Reading side-chain swaps in a minibinder for a DUF4253 protein

The target is a DUF4253 domain-containing protein from Alphaproteobacteria.

Target sequence: MQRRGLLQLIGGLFAARLGFGAASAMPLRAAGIPYPRIETTGANALAEWERLRRAGNGWPVIVGGDEALALIGEQFEAEGNAVAVDVILAASRKIRVPEDLFARLDAERLSEEDKAALAGDWPESPPPETGLTVASDILTGKPHDRVHILLIPTSDGAEVPAYLRWGGWNECPAPEMHVAVLRDWHARYGAELVGLSGDILNLRAKRRPETREAALTLATEQFFYCTDIVEQGVGSTSALAATLMSSDWWFFWWD

Starting binder sequence: MSKGELTPEERRRFLKELERFAVYHGFPDPDEFIEVLREHFGEKAPGAIRLFQEVAKEREENLQ

This is the structural model for those sequences.
Amino acid sequence: MQRRGLLQLIGGLFAARLGFGAASAMPLRAAGIPYPRIETTGANALAEWERLRRAGNGWPVIVGGDEALALIGEQFEAEGNAVAVDVILAASRKIRVPEDLFARLDAERLSEEDKAALAGDWPESPPPETGLTVASDILTGKPHDRVHILLIPTSDGAEVPAYLRWGGWNECPAPEMHVAVLRDWHARYGAELVGLSGDILNLRAKRRPETREAALTLATEQFFYCTDIVEQGVGSTSALAATLMSSDWWFFWWD
Amino acid sequence: MSKGELTPEERRRFLKELERFAVYHGFPDPDEFIEVLREHFGEKAPGAIRLFQEVAKEREENLQ
């Protein structure tokens, strides 16, 4: 672990210390989400998710503990969530992946030199696997005592962000972009949505990219989907690509 | 407010940033991280160090 990574952490913490742009948190409220909710423990959450997936009565999504559930409910009740699910789904079908994904952050302006700098060197060993982060306290490793699973009325996990009106804050894509991206990655890698908290997605892929070139292509798509997993995270798209070749779990988070 | 204590908002942000670091780089070495906090957190360093030590203790207890 290098002092450079710690210095980047400190820079972020100093900005946060100033309280820049933050309002006092309102007490979190119980969600008005109209979908069935199942309780389990963090330790049992993945097994329960798999059981519910086999039952086939909707798509289960592990949201995390009480705070995560409340944040999702707050997002669901936010102004603008009146858009019907079918409208969001229709919009998602007009989105081209990766073309529209790249366009949202102006990727076409990257020179070959910029792309090479973003890629960096292939790491000697892959960064650590992230896994199902929403089921545990990431810092302590302790599974949450209580975890909530929402059962979404769809057979297609890529549609979950539409049903939850999830996305559209800061750099986080709008719900229709999430649907389009998840649908495309499901088709190519069997990626399935497992965890969705207030700001985190945990996906599990059934197939891994088989070459470094394919892994870099996917990692570049993931970078433009969620820049923080590279810029604040693994440091380069080659490092991200290495994780895609060594783990089934994909991790995304947006501030 | 006690000298060096983090506000609730500062505590939340500190933990979130530590979480992001730990996901990609592993939990930081406690001795190294405490020195970084001492060097860069000014008046807030004592509160940040206490919070970090609480988390590190809970982590150690949970991991065996």

All structures and binding outcomes here come from computation rather than measurement.

Is a variant with Y24V in the binder's first helix and L63T in its third predicted to be better, worse or tied? Far worse than the start. Tyr24 lies against the target's Ile229, Gly233, Phe251 and Trp253, while the binder's Leu63 has no lasting contact. The variant cannot be placed reliably. Losing the ring is the likelier cause, though the swaps are not separated.

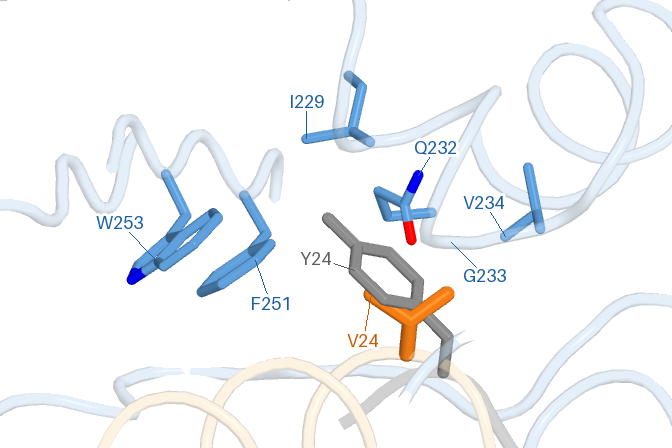
Y24V near target Ile229, Phe251 and Trp253, with the old side chain gray, the new one orange and target residues blue. Throughout, dashed lines are the polar contacts of just the one model drawn; some don't hold up in repeat predictions, and the text doesn't count them.

Does Y24F improve the binder's modelled fit to the target? No, predicted binding worsens. Phenylalanine keeps the ring and drops only the hydroxyl, yet no dependable binding arrangement emerges, so there are no new contacts to explain the result.

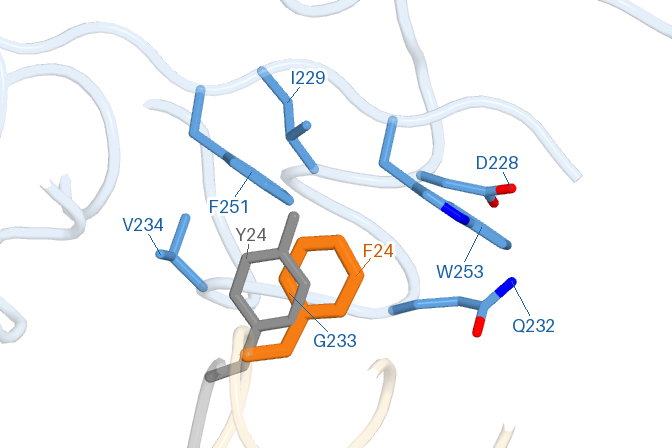
Y24F near target Ile229, Gly233, Phe251 and Trp253.

Is the binder expected to bind better with V36F, in its second helix? No, about the same. Val36 touches the target's Ile10, and the larger ring also reaches target Leu6. Meanwhile, binder Phe21 loses target Leu9, so gain and loss may cancel.

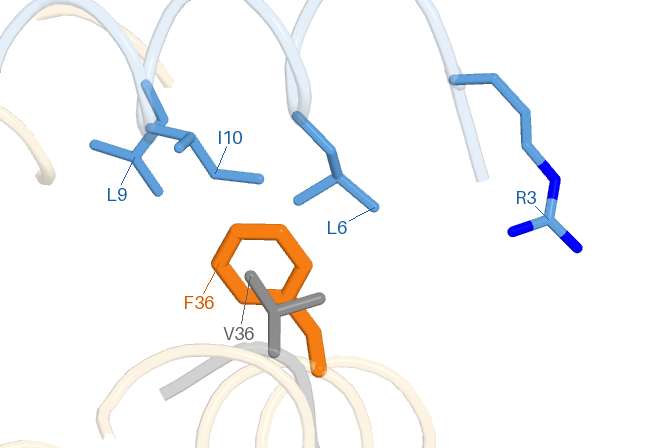
V36F near target Leu6, Leu9 and Ile10.

Does Y24M weaken or strengthen the binder's predicted grip? It weakens it greatly, leaving the binder's placement uncertain. Methionine is hydrophobic, but its flexible chain may be a poor substitute for a flat ring against the target's Ile229 and Phe251.

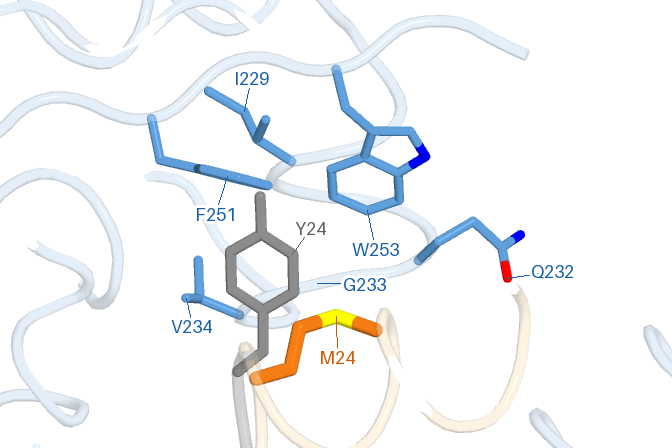
Y24M, laid onto the earlier design's pose, near target Ile229, Phe251 and Trp253.

How would you rate F27A, in the loop after the binder's first helix: better, worse or tied? The prediction is far worse, with no trustworthy pose. Phe27 only grazes the target's Leu139, which hardly explains so large a loss. Its ring may instead support the binder's own fold.

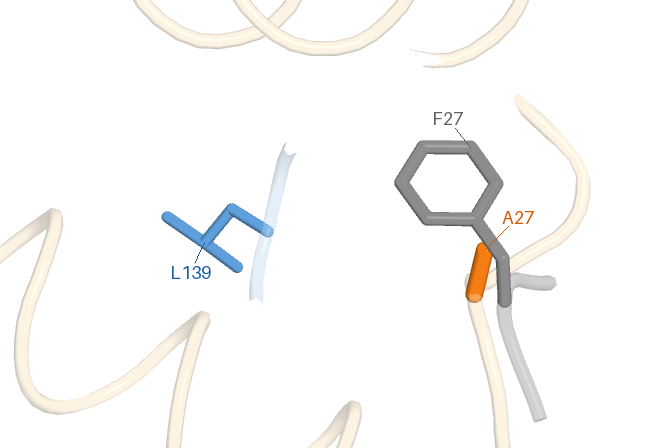
F27A near target Leu139.

Does N62Y, near the end of the binder's third helix, make the surfaces more complementary? Yes, predicted binding improves. Asn62 hydrogen-bonds to the backbone of the target's Thr140 and Gly141 and touches its Lys142. Tyr62 trades those bonds for packing along target Gly141, Lys142 and Pro143, suggesting that a broad ring suits this loop. Although binder Glu58 now sits near the like-charged target Asp137, this variant becomes the current lead.

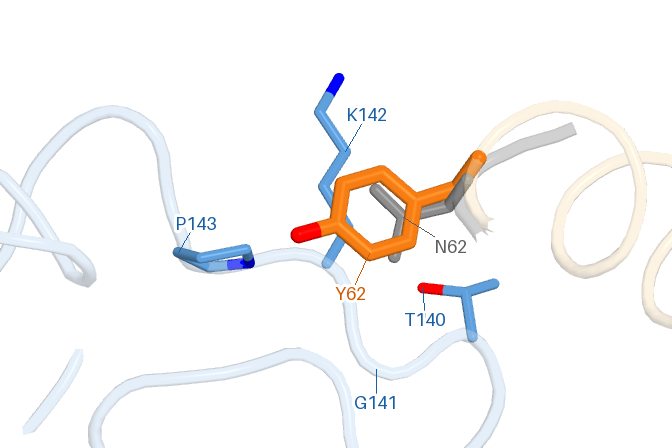
N62Y near target Thr140, Gly141, Lys142 and Pro143.

Does the current lead bind better in the model with Y24R? No, far worse. Here Tyr24 meets the target's Ile229, Gln232, Gly233 and Phe251, whereas the arginine variant has no reliable placement. Burying a charge in this largely nonpolar patch is probably costly.

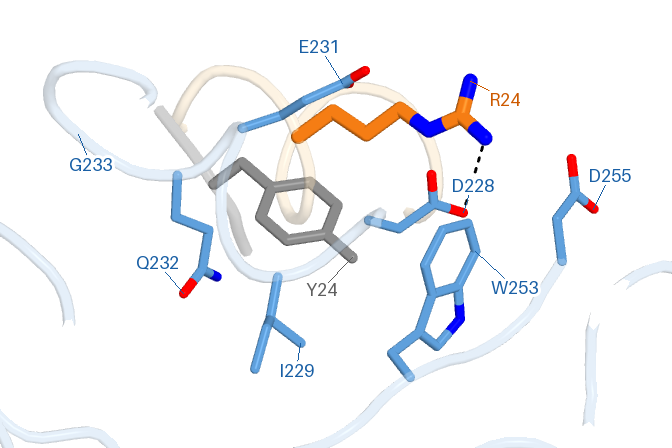
Y24R near target Asp228, Ile229, Gln232 and Gly233.

Would Y24M loosen or tighten the binder's hold now that Tyr62 is present? It is predicted to loosen it sharply. The pose again becomes uncertain, so the third-helix swap apparently cannot make up for losing the ring at position 24.

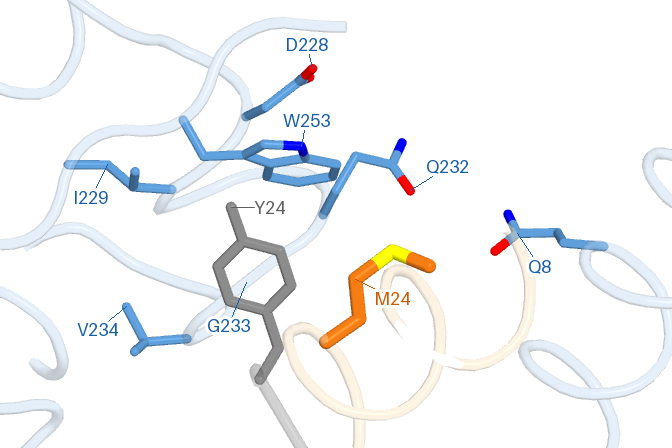
Y24M near target Ile229, Gln232, Gly233 and Trp253.

Is Y24F better, worse or a tie when made on the current lead? Better, by prediction, and it is carried forward. Phe24 keeps the target's Ile229, Gly233 and Phe251 and exchanges its polar Gln232 for nonpolar Val234, which plausibly suits a ring without a hydroxyl. The same swap hurts the starting binder, which differs only at position 62, so its value depends on context in a way the contacts do not explain.

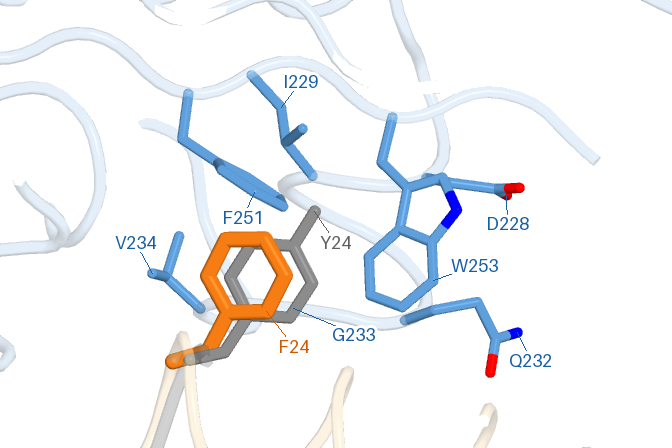
Y24F near target Ile229, Gly233, Val234 and Phe251.

Does E17R, in the binder's first helix, improve the match with the target? No, computed binding is essentially unchanged. Glu17 touches the target's Leu9, Gly12 and Leu13 but lies near its negative Asp255. Arg17 forms a salt bridge with that aspartate, hydrogen-bonds to target Gln232 and touches target Phe14. However, binder Arg13 loses its own bridge to Asp255, and binder Phe14 loses target Leu13, perhaps offsetting the gains.

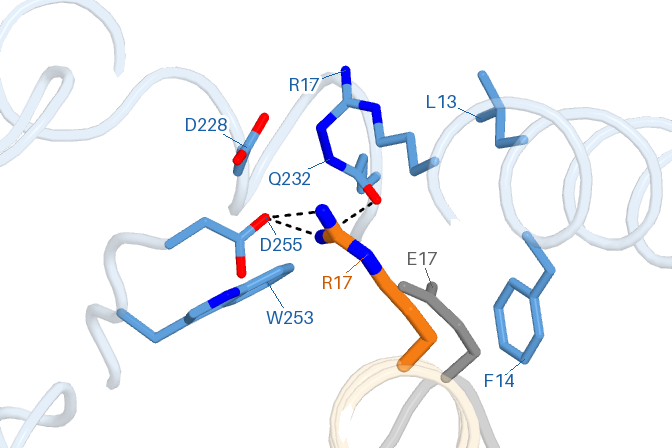
E17R near target Phe14, Gln232 and Asp255.

Should we expect better binding with V23A, in the binder's first helix? No, the prediction is far worse. Val23 spans the target's Thr130, Ile138 and Phe251, while alanine reaches only Phe251, probably leaving a gap. Elsewhere, binder Phe27 gains target Leu139 and binder Glu17 loses target Leu9.

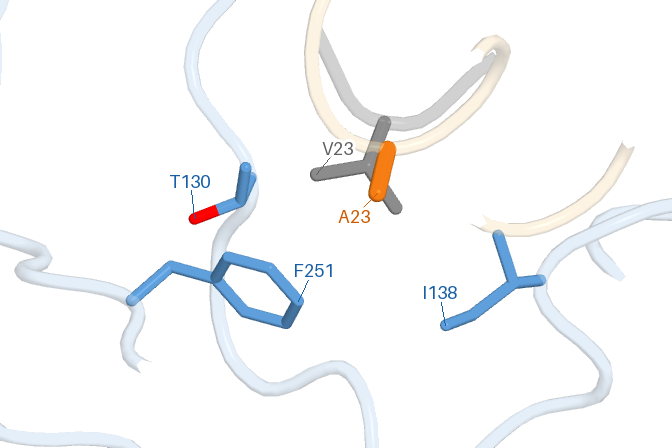
V23A near target Thr130, Ile138 and Phe251.

Would you say V36L weakens or strengthens the binder's grip? It weakens it greatly in the model. Val36 rests against the target's Arg3, Leu6 and Ile10, but Leu36 finds no consistent partner and the binder shifts. Despite new contacts elsewhere, binder Arg13, Phe14 and Glu17 lose target Asp255, Leu13 and Leu9, respectively. Since the starting binder tolerates phenylalanine here, size alone seems an unlikely explanation.

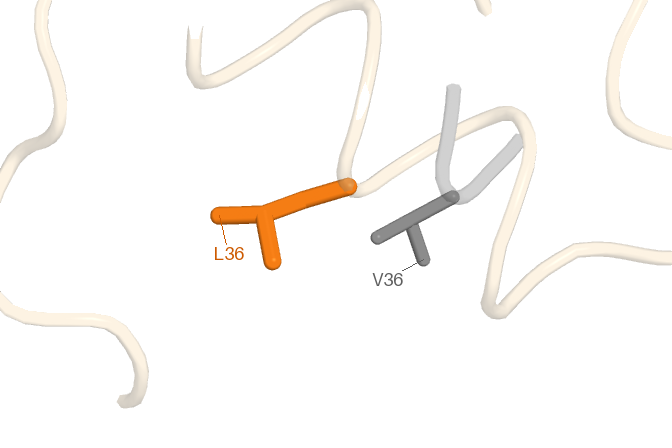
V36L, with the old binder laid onto the new pose.

Does E32H, in the binder's second helix, come out ahead, behind or level? Far behind in predicted binding. Glu32 only brushes the target's Gln2 and Leu6, and histidine only brushes its Leu7. Yet the binder shifts, gaining contacts with target Phe14, Leu18 and Phe20 while losing the same Arg13, Phe14 and Glu17 contacts as with V36L. The faint contacts at position 32 do not explain this movement.

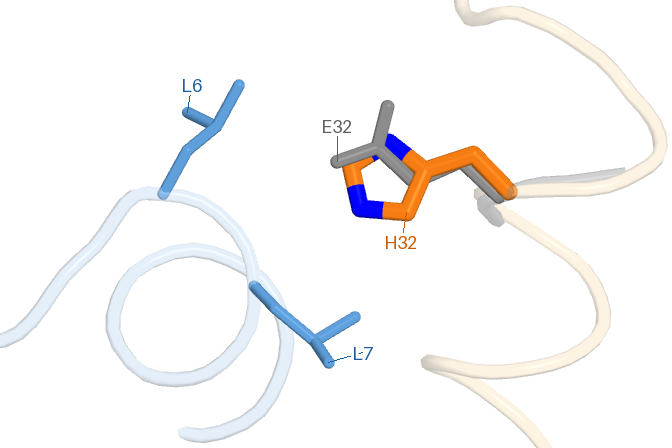
E32H near target Leu6 and Leu7, with the old binder laid onto the new pose.

Do A22V in the binder's first helix and V55I in its third improve complementarity together? Yes, predicted binding improves, and both join the current lead. Ala22 merely skims the target's Ile138 and Leu139, whereas Val22 settles against Ile138. Binder Ile55, like the valine it replaces, contacts target Leu139. The added hydrophobic bulk may fit this loop more snugly, but neither swap can take the credit alone.

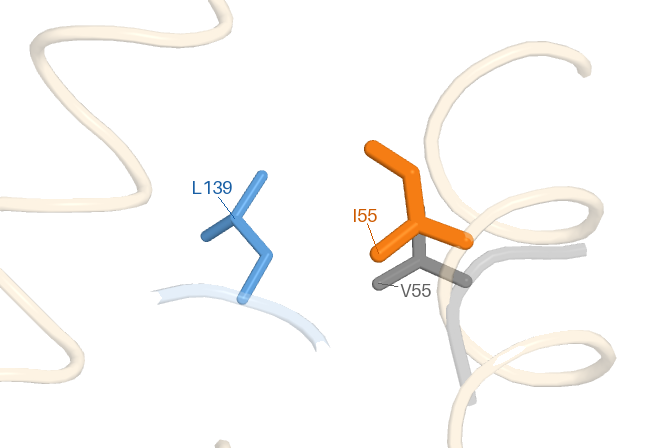
V55I near target Leu139.

Does the binder bind better with E35M, in its second helix? No, it is predicted to bind about the same. Neither side chain keeps in touch with the target, which may be why removing the charge matters little. A new backbone hydrogen bond from binder Phe27 to target Gln2 brings no clear benefit.

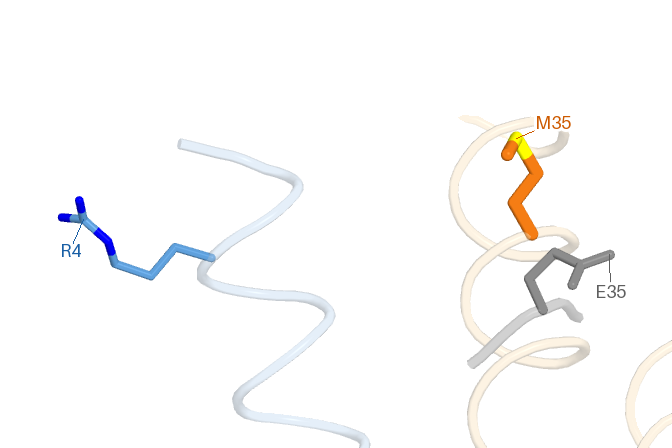
E35M near target Arg4.

Do V23A and the second-helix swap H40F together loosen or tighten the binder's modelled hold? They loosen it. Ala23 keeps the target's Phe251 and reaches its Trp253, but again gives up Thr130 and Ile138. Binder position 40 has no stable target contact before or after. Elsewhere, binder Arg20 bridges to target Asp228, binder Phe24 and His25 gain target Gln232, and Phe24 loses target Val234. Given its earlier result alone, V23A is the likelier cause.

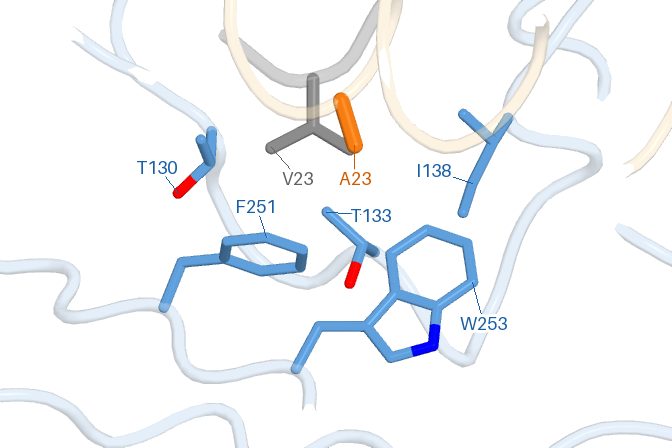
V23A near target Thr130, Ile138, Phe251 and Trp253.

Would you call the binder's F24M variant better, worse or tied? It is computed to be worse. Met24 still meets the target's Ile229, Gly233 and Phe251 but misses its Val234. Binder Glu17 gains target Gly12 and binder Arg59 hydrogen-bonds to the backbone of target Leu139, but these seemingly cannot replace the ring's broad, rigid surface.

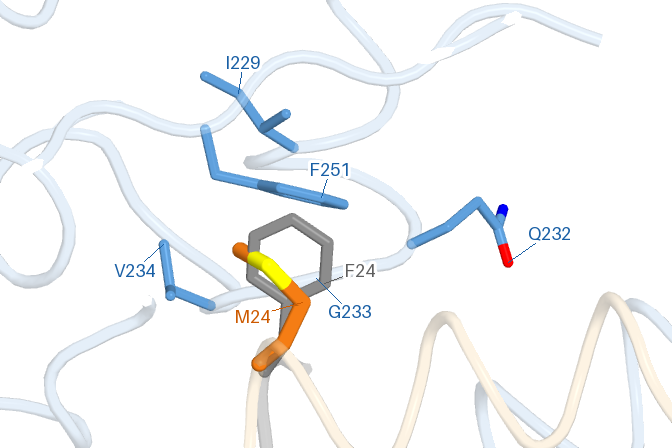
F24M near target Ile229, Gly233, Val234 and Phe251.

Does R20K, in the binder's first helix, improve the fit? No, predicted binding stays about level. Both side chains lie against the target's Trp253, which binder Lys16 now touches too. Lys20 adds a salt bridge to target Asp255 as binder Arg13 loses its own, so the aspartate appears simply to change partners.

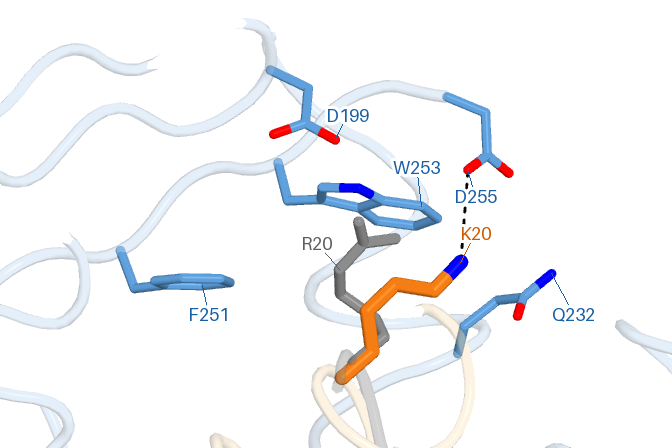
R20K near target Trp253 and Asp255.

The best design overall carries A22V, Y24F, V55I and N62Y, and is predicted to bind far better than the start.

Final binder sequence: MSKGELTPEERRRFLKELERFVVFHGFPDPDEFIEVLREHFGEKAPGAIRLFQEIAKEREEYLQ

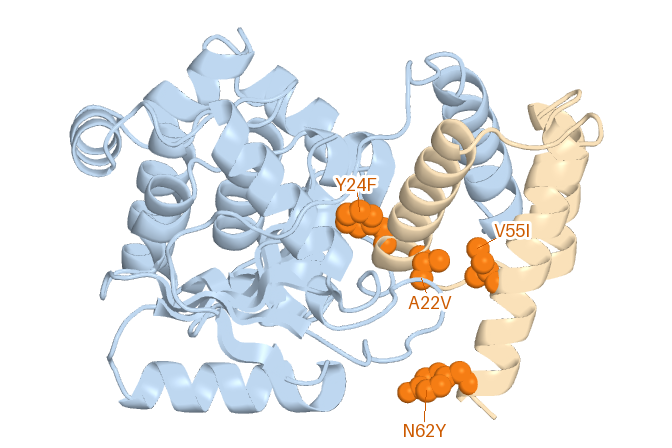
The final complex, with the target pale blue, the binder pale orange and side chains that differ from the start as orange spheres.

The predictions favor a binder whose first helix presents a hydrophobic face: valine at 23 to span the target's Thr130, Ile138 and Phe251, and an aromatic ring at 24 against the target's Ile229, Gly233, Val234 and Phe251. Phenylalanine is preferred there once binder Tyr62 lies along target Gly141 and Lys142. The target's Ile138 and Leu139 suit branched nonpolar partners, with binder Val22 and Ile55 favored as a pair. Binder Arg13 and Lys16 supply positive charges for target Asp255 and Asp199.

The predictions argue against shrinking binder Val23 or Phe27, removing the ring at 24, or placing histidine at 32 or leucine at 36. New positive side chains near the target's Asp255 offer no predicted advantage when they merely replace an existing salt bridge.